Designing a minibinder for a methionine-rich surface

Methionine and phenylalanine offer a binder plenty of greasy surface but few directional handles. This site was rich in both, with charged and polar groups nearby, so the chemical problem was to cover the hydrocarbon without stranding polar atoms away from water. The target was a polyhydroxyalkanoic acid system protein from Planctomycetia, possibly a single domain of it. All structures and binding effects here were computed, not measured, and could be mistaken.

Target sequence: MPGFLTAVDHSLGQAEAQARVSTFLDQVQKQYQDMVSSWSGEWEENELNFELIAMNMKVTGVLEVTEDAVLVGGKIPFAMMMFKGRMENTMREELRKLLA

The 88-residue starting binder, which was the first baseline: DEEAEKAAKAAGYSPLVRRLGRRLFRALRRLEREGKSGREIFRTLLQIVEEAKRRNPNLSPDEKEMLENFRIVLSSEGAIRFFYPGDN

The predicted pose of the binder on its target:
Amino acid sequence: MPGFLTAVDHSLGQAEAQARVSTFLDQVQKQYQDMVSSWSGEWEENELNFELIAMNMKVTGVLEVTEDAVLVGGKIPFAMMMFKGRMENTMREELRKLLA
Amino acid sequence: DEEAEKAAKAAGYSPLVRRLGRRLFRALRRLEREGKSGREIFRTLLQIVEEAKRRNPNLSPDEKEMLENFRIVLSSEGAIRFFYPGDN
């Protein structure tokens, strides 16, 4: 299954970055609720294993927060694959704003 | 792009689905080079999917599902906002 991967640097430290990421994910779900029908994620230390259902299709992945970066990668349905680069750009820009 | 095409072939999607995916991707690249908005892009790509459905009335269940997935994505206002965040 095709995948995506992006990373954003930060200078917040892991604890602050992780808190902001958790809040951001709640906001993204609300912002796109006409596209996203469900979202779940479980933190194991600094890693979030997530699954979301968008447009009846599954997107899965892992997000990792370190002392100086946030990395996110996962898998997307084939029907979304033509937009992979745009998805990565949007995710990167949102994370840059969040972690500034 | 080429990576998406290789993944689709490895996943065993039918020749019809793979051809449609390539056609959609080429059209997407052209429309972006022409400076089209996300809304215009989605509308044009959706027309391609609907034409493929009309021209192929005897799709297998897997093919029907895949074309429906393309249609659902390309009909989504949320997808336009997400993939083209500067295009209101």
């Amino acid at each position: 299954m095709p995948g995506f991967l992006t990373a954003v640097d930060h200078s917040l430290g892991q604890a602050e970055a992780q808190a902001r990421v958790s809040t951001f994910l709640d906001q993204v779900q609300k912002q796109y609720q006409d596209m996203v029908s469900s979202w779940s994620g479980e933190w194991e230390e600094n890693e979030l294993n997530f699954e979301l259902i968008a447009m009846n299709m599954k997107v899965t992945g892992v997000l990792e927060v370190t002392e100086d970066a946030v990395l996110v990668g996962g898998k997307i349905p084939f029907a979304m694959m033509m937009f992979k680069g745009r998805m990565e750009n949007t995710m990167r820009e949102e994370l840059r704003k969040l972690l500034a | 792009d080429e990576e998406a095409e290789k993944a689709a072939k490895a996943a065993g999607y039918s020749p019809l689905v793979r051809r449609l995916g390539r056609r959609l991707f080429r059209a997407l690249r052209r429309l972006e080079r022409e400076g089209k908005s996300g809304r215009e892009i989605f509308r044009t790509l959706l027309q391609i999917v609907e034409e493929a459905k009309r021209r192929n009335p005897n799709l297998s269940p897997d093919e029907k599902e895949m074309l429906e997935n393309f249609r659902i994505v390309l009909s989504s206002e949320g997808a336009i906002r997400f993939f083209y965040p500067g295009d209101n």

1. The opening round put arginine in place of Ile72, a residue of binder helix 4 that packed against the target's Met55. The modelled interaction got stronger, and this design became the baseline. Arg72 reached both Met55 and Asn56, while the binder's Arg81 gained a hydrogen bond to the backbone of target Gln31. The contacts did not reveal whether these additions or the removal of isoleucine mattered more.

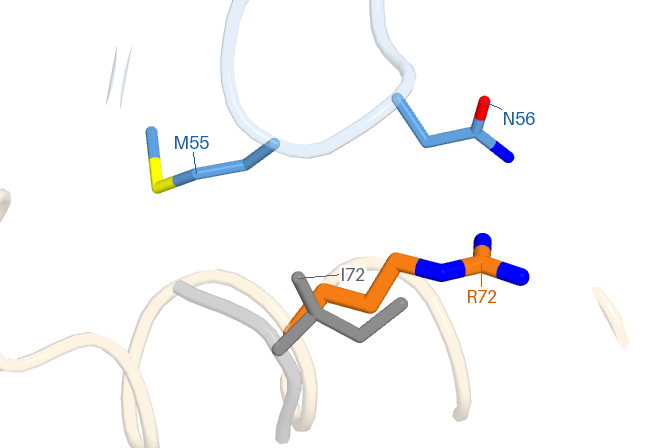
Arginine in place of Ile72 beside target Met55 and Asn56, with the old side chain gray, the new one orange and target residues blue. These views use one predicted model apiece and draw its polar contacts as dashes; the discussion ignores those that don't recur across predictions.

2. Next came proline in place of Ala8, which lay in binder helix 1 against target Phe78. The calculation was essentially indifferent, so the baseline stood. Proline kept that contact, although binder Glu3 lost its salt bridge to target Lys84 and binder Leu74 lost touch with target Met82. Neither pairing appeared essential.

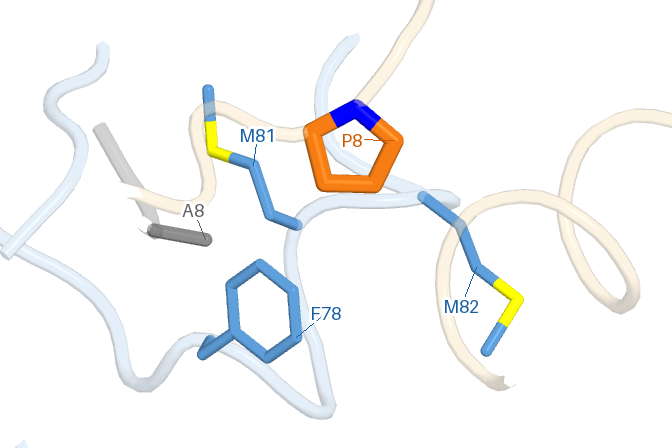
Proline in place of Ala8 near target Phe78, Met81 and Met82, with the old binder laid onto the new pose.

3. Val73, in binder helix 4, nestled against the target's Met55, Ala79 and Phe83. With glutamine in its place, the modelled interface deteriorated, and valine stayed. Glutamine touched Met55, Met80 and Phe83 and hydrogen-bonded to the Ala79 backbone; new contacts also appeared elsewhere, while Leu74 left Met82. Those additions probably could not pay for fitting a longer, polar side chain into a snug, greasy space.

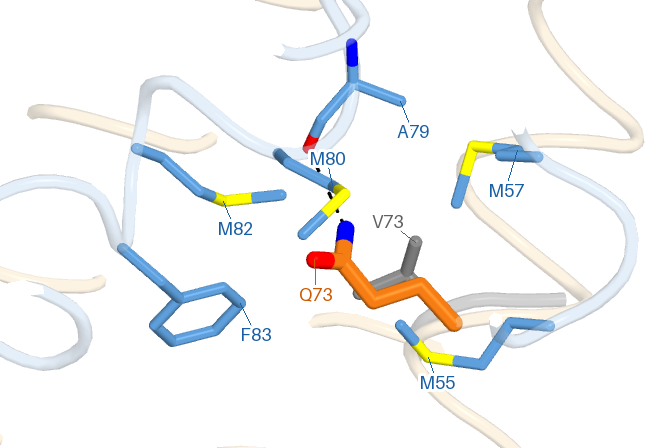
Glutamine in place of Val73 among target Met55, Ala79, Met80 and Phe83.

4. This round tried methionine in place of Leu24, which packed on target Met82 from binder helix 2. It scored level with the baseline and was not kept. Methionine held the same contact, as a similarly sized hydrophobic residue might, though the Leu74 contact with Met82 lapsed.

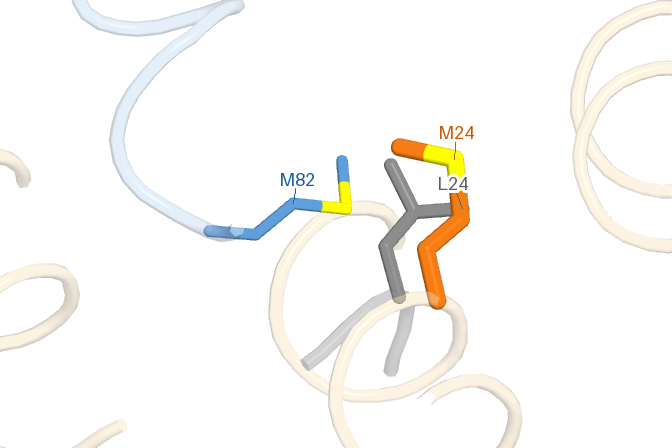
Methionine in place of Leu24 against target Met82.

5. The neighboring edit was isoleucine in place of Phe25, another binder residue resting on target Met82. No predicted gain or loss emerged, and phenylalanine remained. Isoleucine only grazed Met82, Leu74 parted from it, and binder Glu3 picked up target Met81. The aromatic ring seemed dispensable.

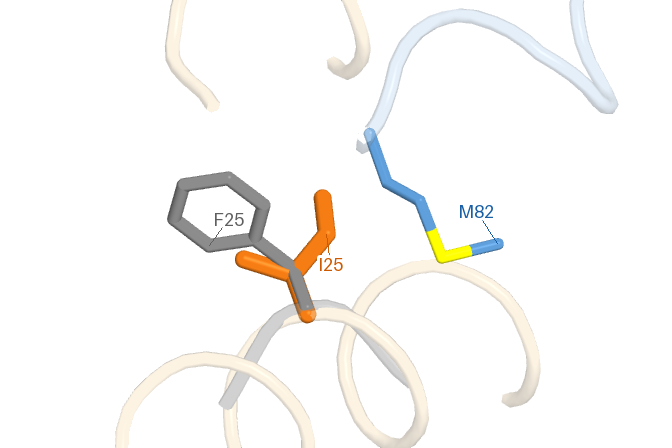
Isoleucine in place of Phe25 near target Met82.

6. In binder helix 1, isoleucine went in place of Ala4, which touched target Met81. The modelled interaction stayed about as strong, leaving the baseline unchanged. The larger side chain spread over Phe78, Met81 and Met82, but the contacts did not explain why this extra coverage earned nothing.

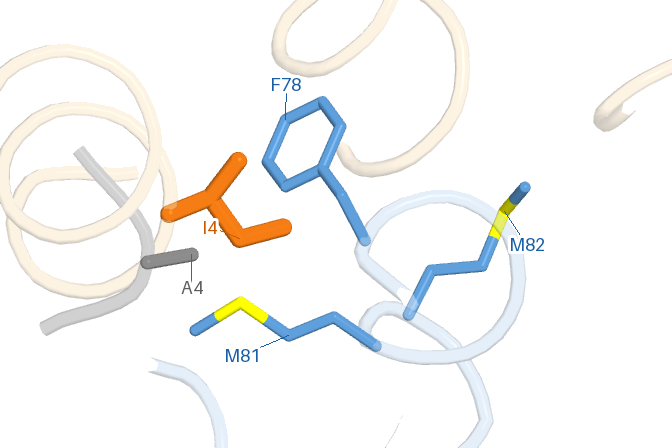
Isoleucine in place of Ala4 beside target Phe78, Met81 and Met82.

7. Glu3, also in binder helix 1, formed a salt bridge with target Lys84. Glutamine in its place scored about the same and was set aside. It had no lasting target contact, and Leu74 again slipped off Met82. Water may have screened the original charge pair enough to make it worth little.

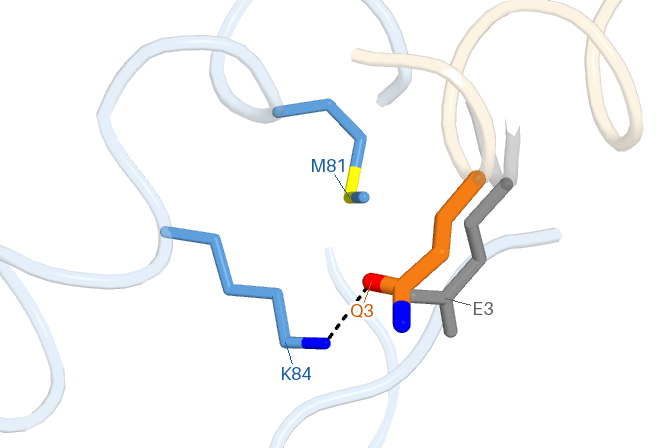
Glutamine in place of Glu3 near target Met81 and Lys84.

8. The binder's contact with target Met82 was revisited with asparagine in place of Leu24. The modelled interface held steady, as did the baseline. Asparagine still lay against Met82, although Leu74 no longer did. Since both methionine and a small amide were tolerated, position 24 probably did not depend on tight hydrophobic packing.

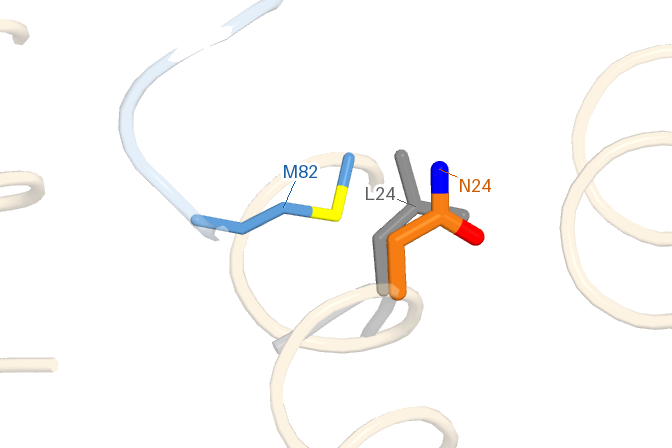
Asparagine in place of Leu24 against target Met82.

9. Then came alanine in place of the binder's Arg72, which lay across target Met55 and Asn56. The calculation showed no clear preference, and arginine was retained. Alanine merely brushed Met55, suggesting that neither arginine's charge nor its reach had been necessary for the earlier predicted gain.

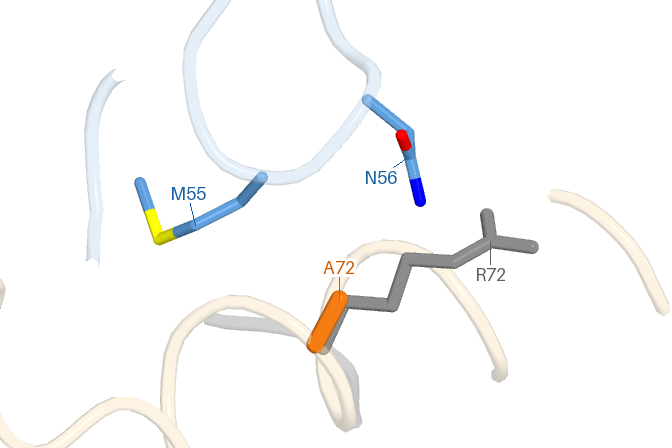
Alanine in place of Arg72 near target Met55 and Asn56.

10. This round placed serine in place of Glu32, the helix 2 residue that paired the binder with target Arg86. The score hardly moved, and the edit was dropped. Serine made no persistent target contact, and Leu74 lost Met82. A second salt bridge thus looked expendable, perhaps because water could satisfy the arginine instead.

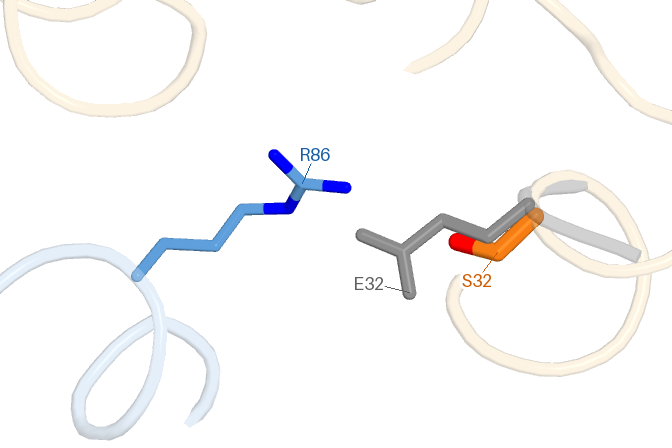
Serine in place of Glu32 near target Arg86.

11. Tryptophan was tried in place of Val73, the binder residue lodged against target Met55, Ala79 and Phe83. The predicted loss was large, and the baseline kept valine. The model could not settle on a reliable bound arrangement, so no new contacts could be trusted. Together with glutamine, this suggested a space too small for bigger side chains, even hydrophobic ones.

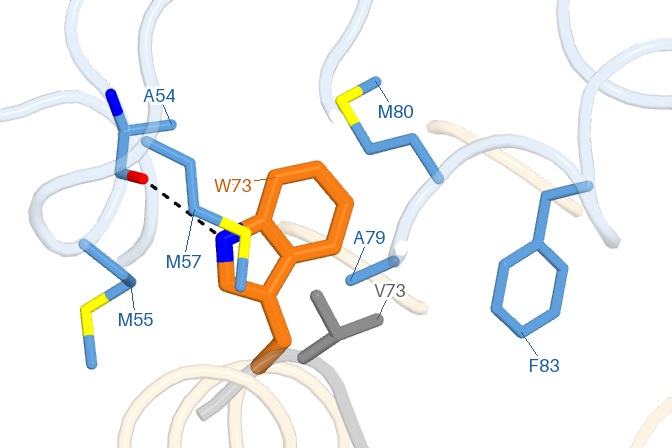
Tryptophan in place of Val73, with target Met55, Met57, Ala79, Met80 and Phe83.

12. Another edit put glutamine in place of Arg72, the binder's link to target Met55 and Asn56. It scored on a par with the baseline and was not adopted. Glutamine packed only on Asn56. With arginine, alanine and glutamine performing alike, the first round may have owed its result to removing isoleucine, whose branched shape is less comfortable in a helix.

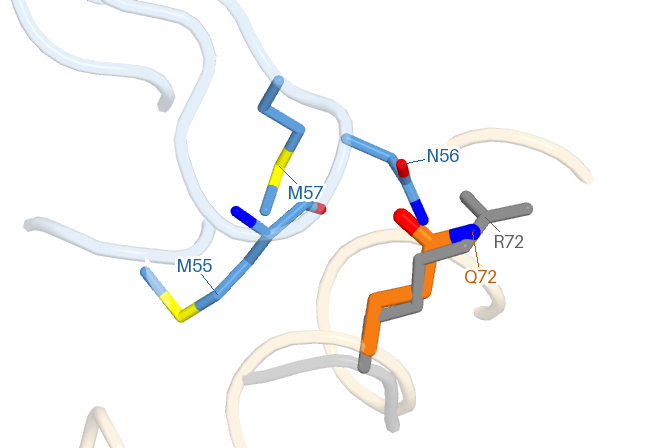
Glutamine in place of Arg72 beside target Met55, Asn56 and Met57.

13. Aspartate in place of Glu3 shortened the binder side chain that paired with target Lys84. The modelled interaction was effectively unchanged, so glutamate stayed. Aspartate kept the charge but found no stable partner, again implying that this bridge contributed little.

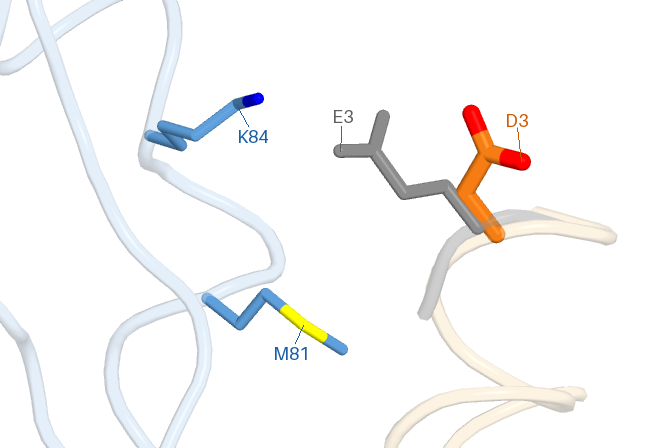
Aspartate in place of Glu3 near target Met81 and Lys84.

14. Ser76 sat in the binder loop after helix 4, touching target Met55. Asparagine in its place was favored by the calculation and joined Arg72 in a new baseline. It kept Met55, added Met35 and hydrogen-bonded to the backbone of target Asp34, while Leu74 gave up Met82. The amide probably reached a backbone partner that serine was too short to engage, adding packing along the way.

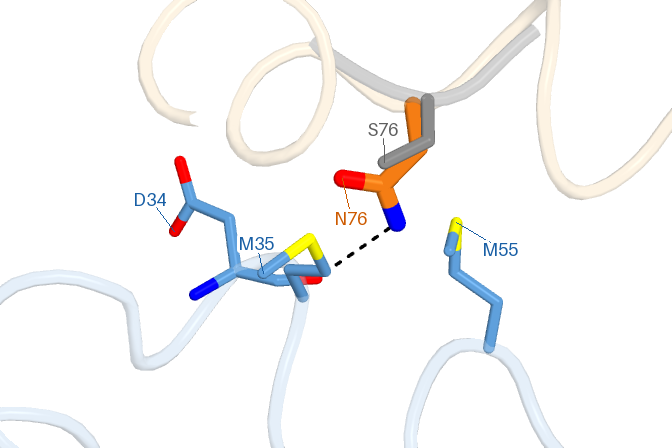
Asparagine in place of Ser76 with target Asp34, Met35 and Met55.

15. Glycine in place of Ala8 removed the binder methyl group resting on target Phe78. The result was a predicted tie, and alanine remained. Glycine scarcely met the ring, and binder Glu3 gained a contact with target Met81. As with proline, this position appeared undemanding.

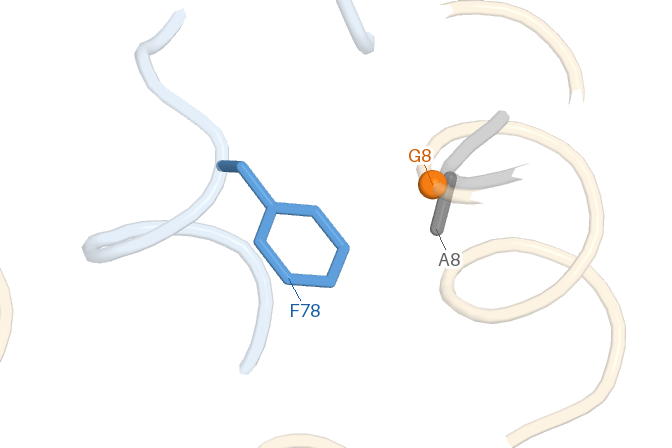
Glycine in place of Ala8 near target Phe78.

16. In binder helix 5, lysine went in place of Gly78, which lightly touched target Tyr32, Asp34 and Met35. This design scored below the baseline and was discarded. Lysine packed on Asp34 without forming a salt bridge, and the binder's Arg81 lost its own bridge to that aspartate. The added bulk and charge probably disturbed an existing pairing.

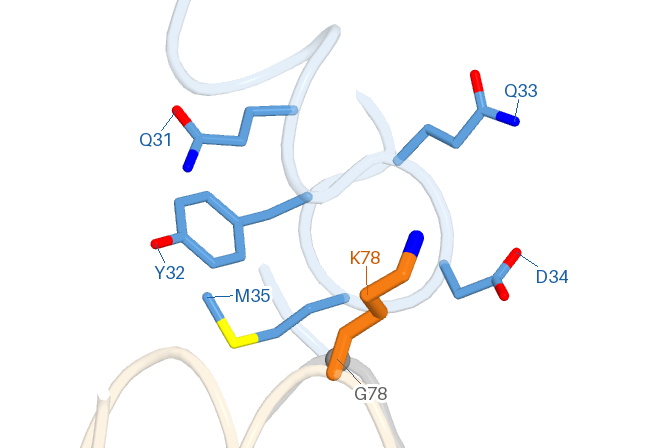
Lysine in place of Gly78 beside target Tyr32, Asp34 and Met35.

17. Threonine was put in place of Glu3, the binder's salt-bridge partner for target Lys84. The modelled interface neither improved nor deteriorated, and the baseline stood. Threonine made only glancing contact with target Pro2 and Lys84, consistent with a position that contributed little.

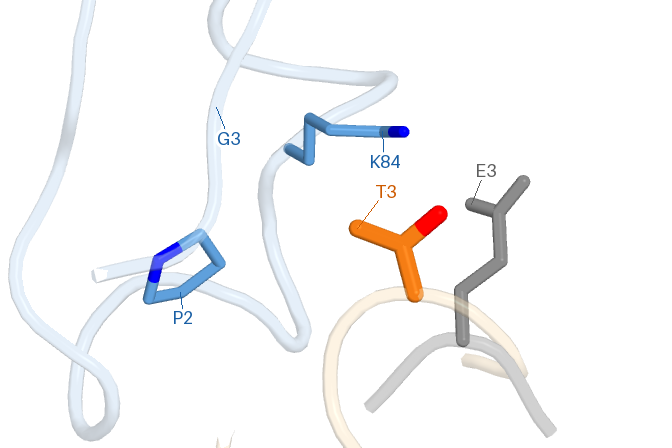
Threonine in place of Glu3 near target Pro2 and Lys84.

The best design overall carried two edits, arginine in place of Ile72 and asparagine in place of Ser76. It scored above the starting binder, and its interface was predicted with confidence.

Final sequence: DEEAEKAAKAAGYSPLVRRLGRRLFRALRRLEREGKSGREIFRTLLQIVEEAKRRNPNLSPDEKEMLENFRRVLSNEGAIRFFYPGDN

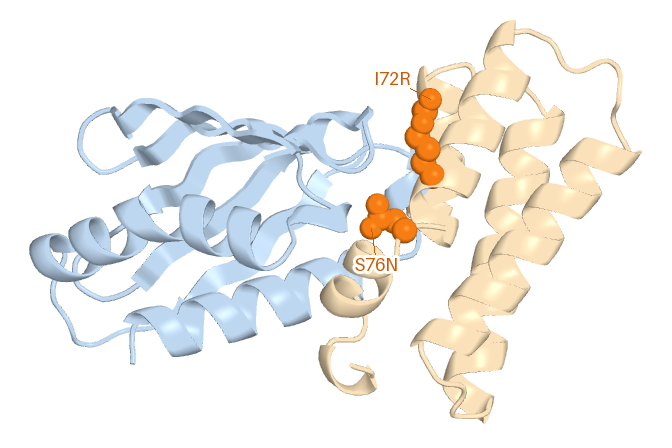
The whole final complex, with the target pale blue, the binder pale orange and the side chains that differ from the start as orange spheres.

The predictions favored a binder that covered the target's hydrophobic patch with a close fit. Binder Tyr13, Val17, Met66 and Phe70 gathered around target Phe78, while binder Leu28, Phe42 and Leu74 met target Phe83. The binder's Phe82, Phe83 and Tyr84 extended that cover toward target Tyr32, Met35, Arg86, Met87 and Thr90. None of these was edited, so their importance was inferred from contacts alone.

Among the binder positions tested, the calculation preferred compact, nonpolar valine at 73, asparagine at 76 to reach the target's Asp34 backbone, and glycine at 78, with Arg81 free to pair with Asp34. At 72 it favored arginine over isoleucine, with alanine and glutamine serving about as well. Positions 3, 4, 8, 24, 25 and 32 tolerated the edits tried, and the salt bridges to target Lys84 and Arg86 each appeared optional. The predictions argued against bulk or a long polar side chain at 73, against crowding Asp34 with lysine at 78, and against assuming that more contacts meant stronger binding.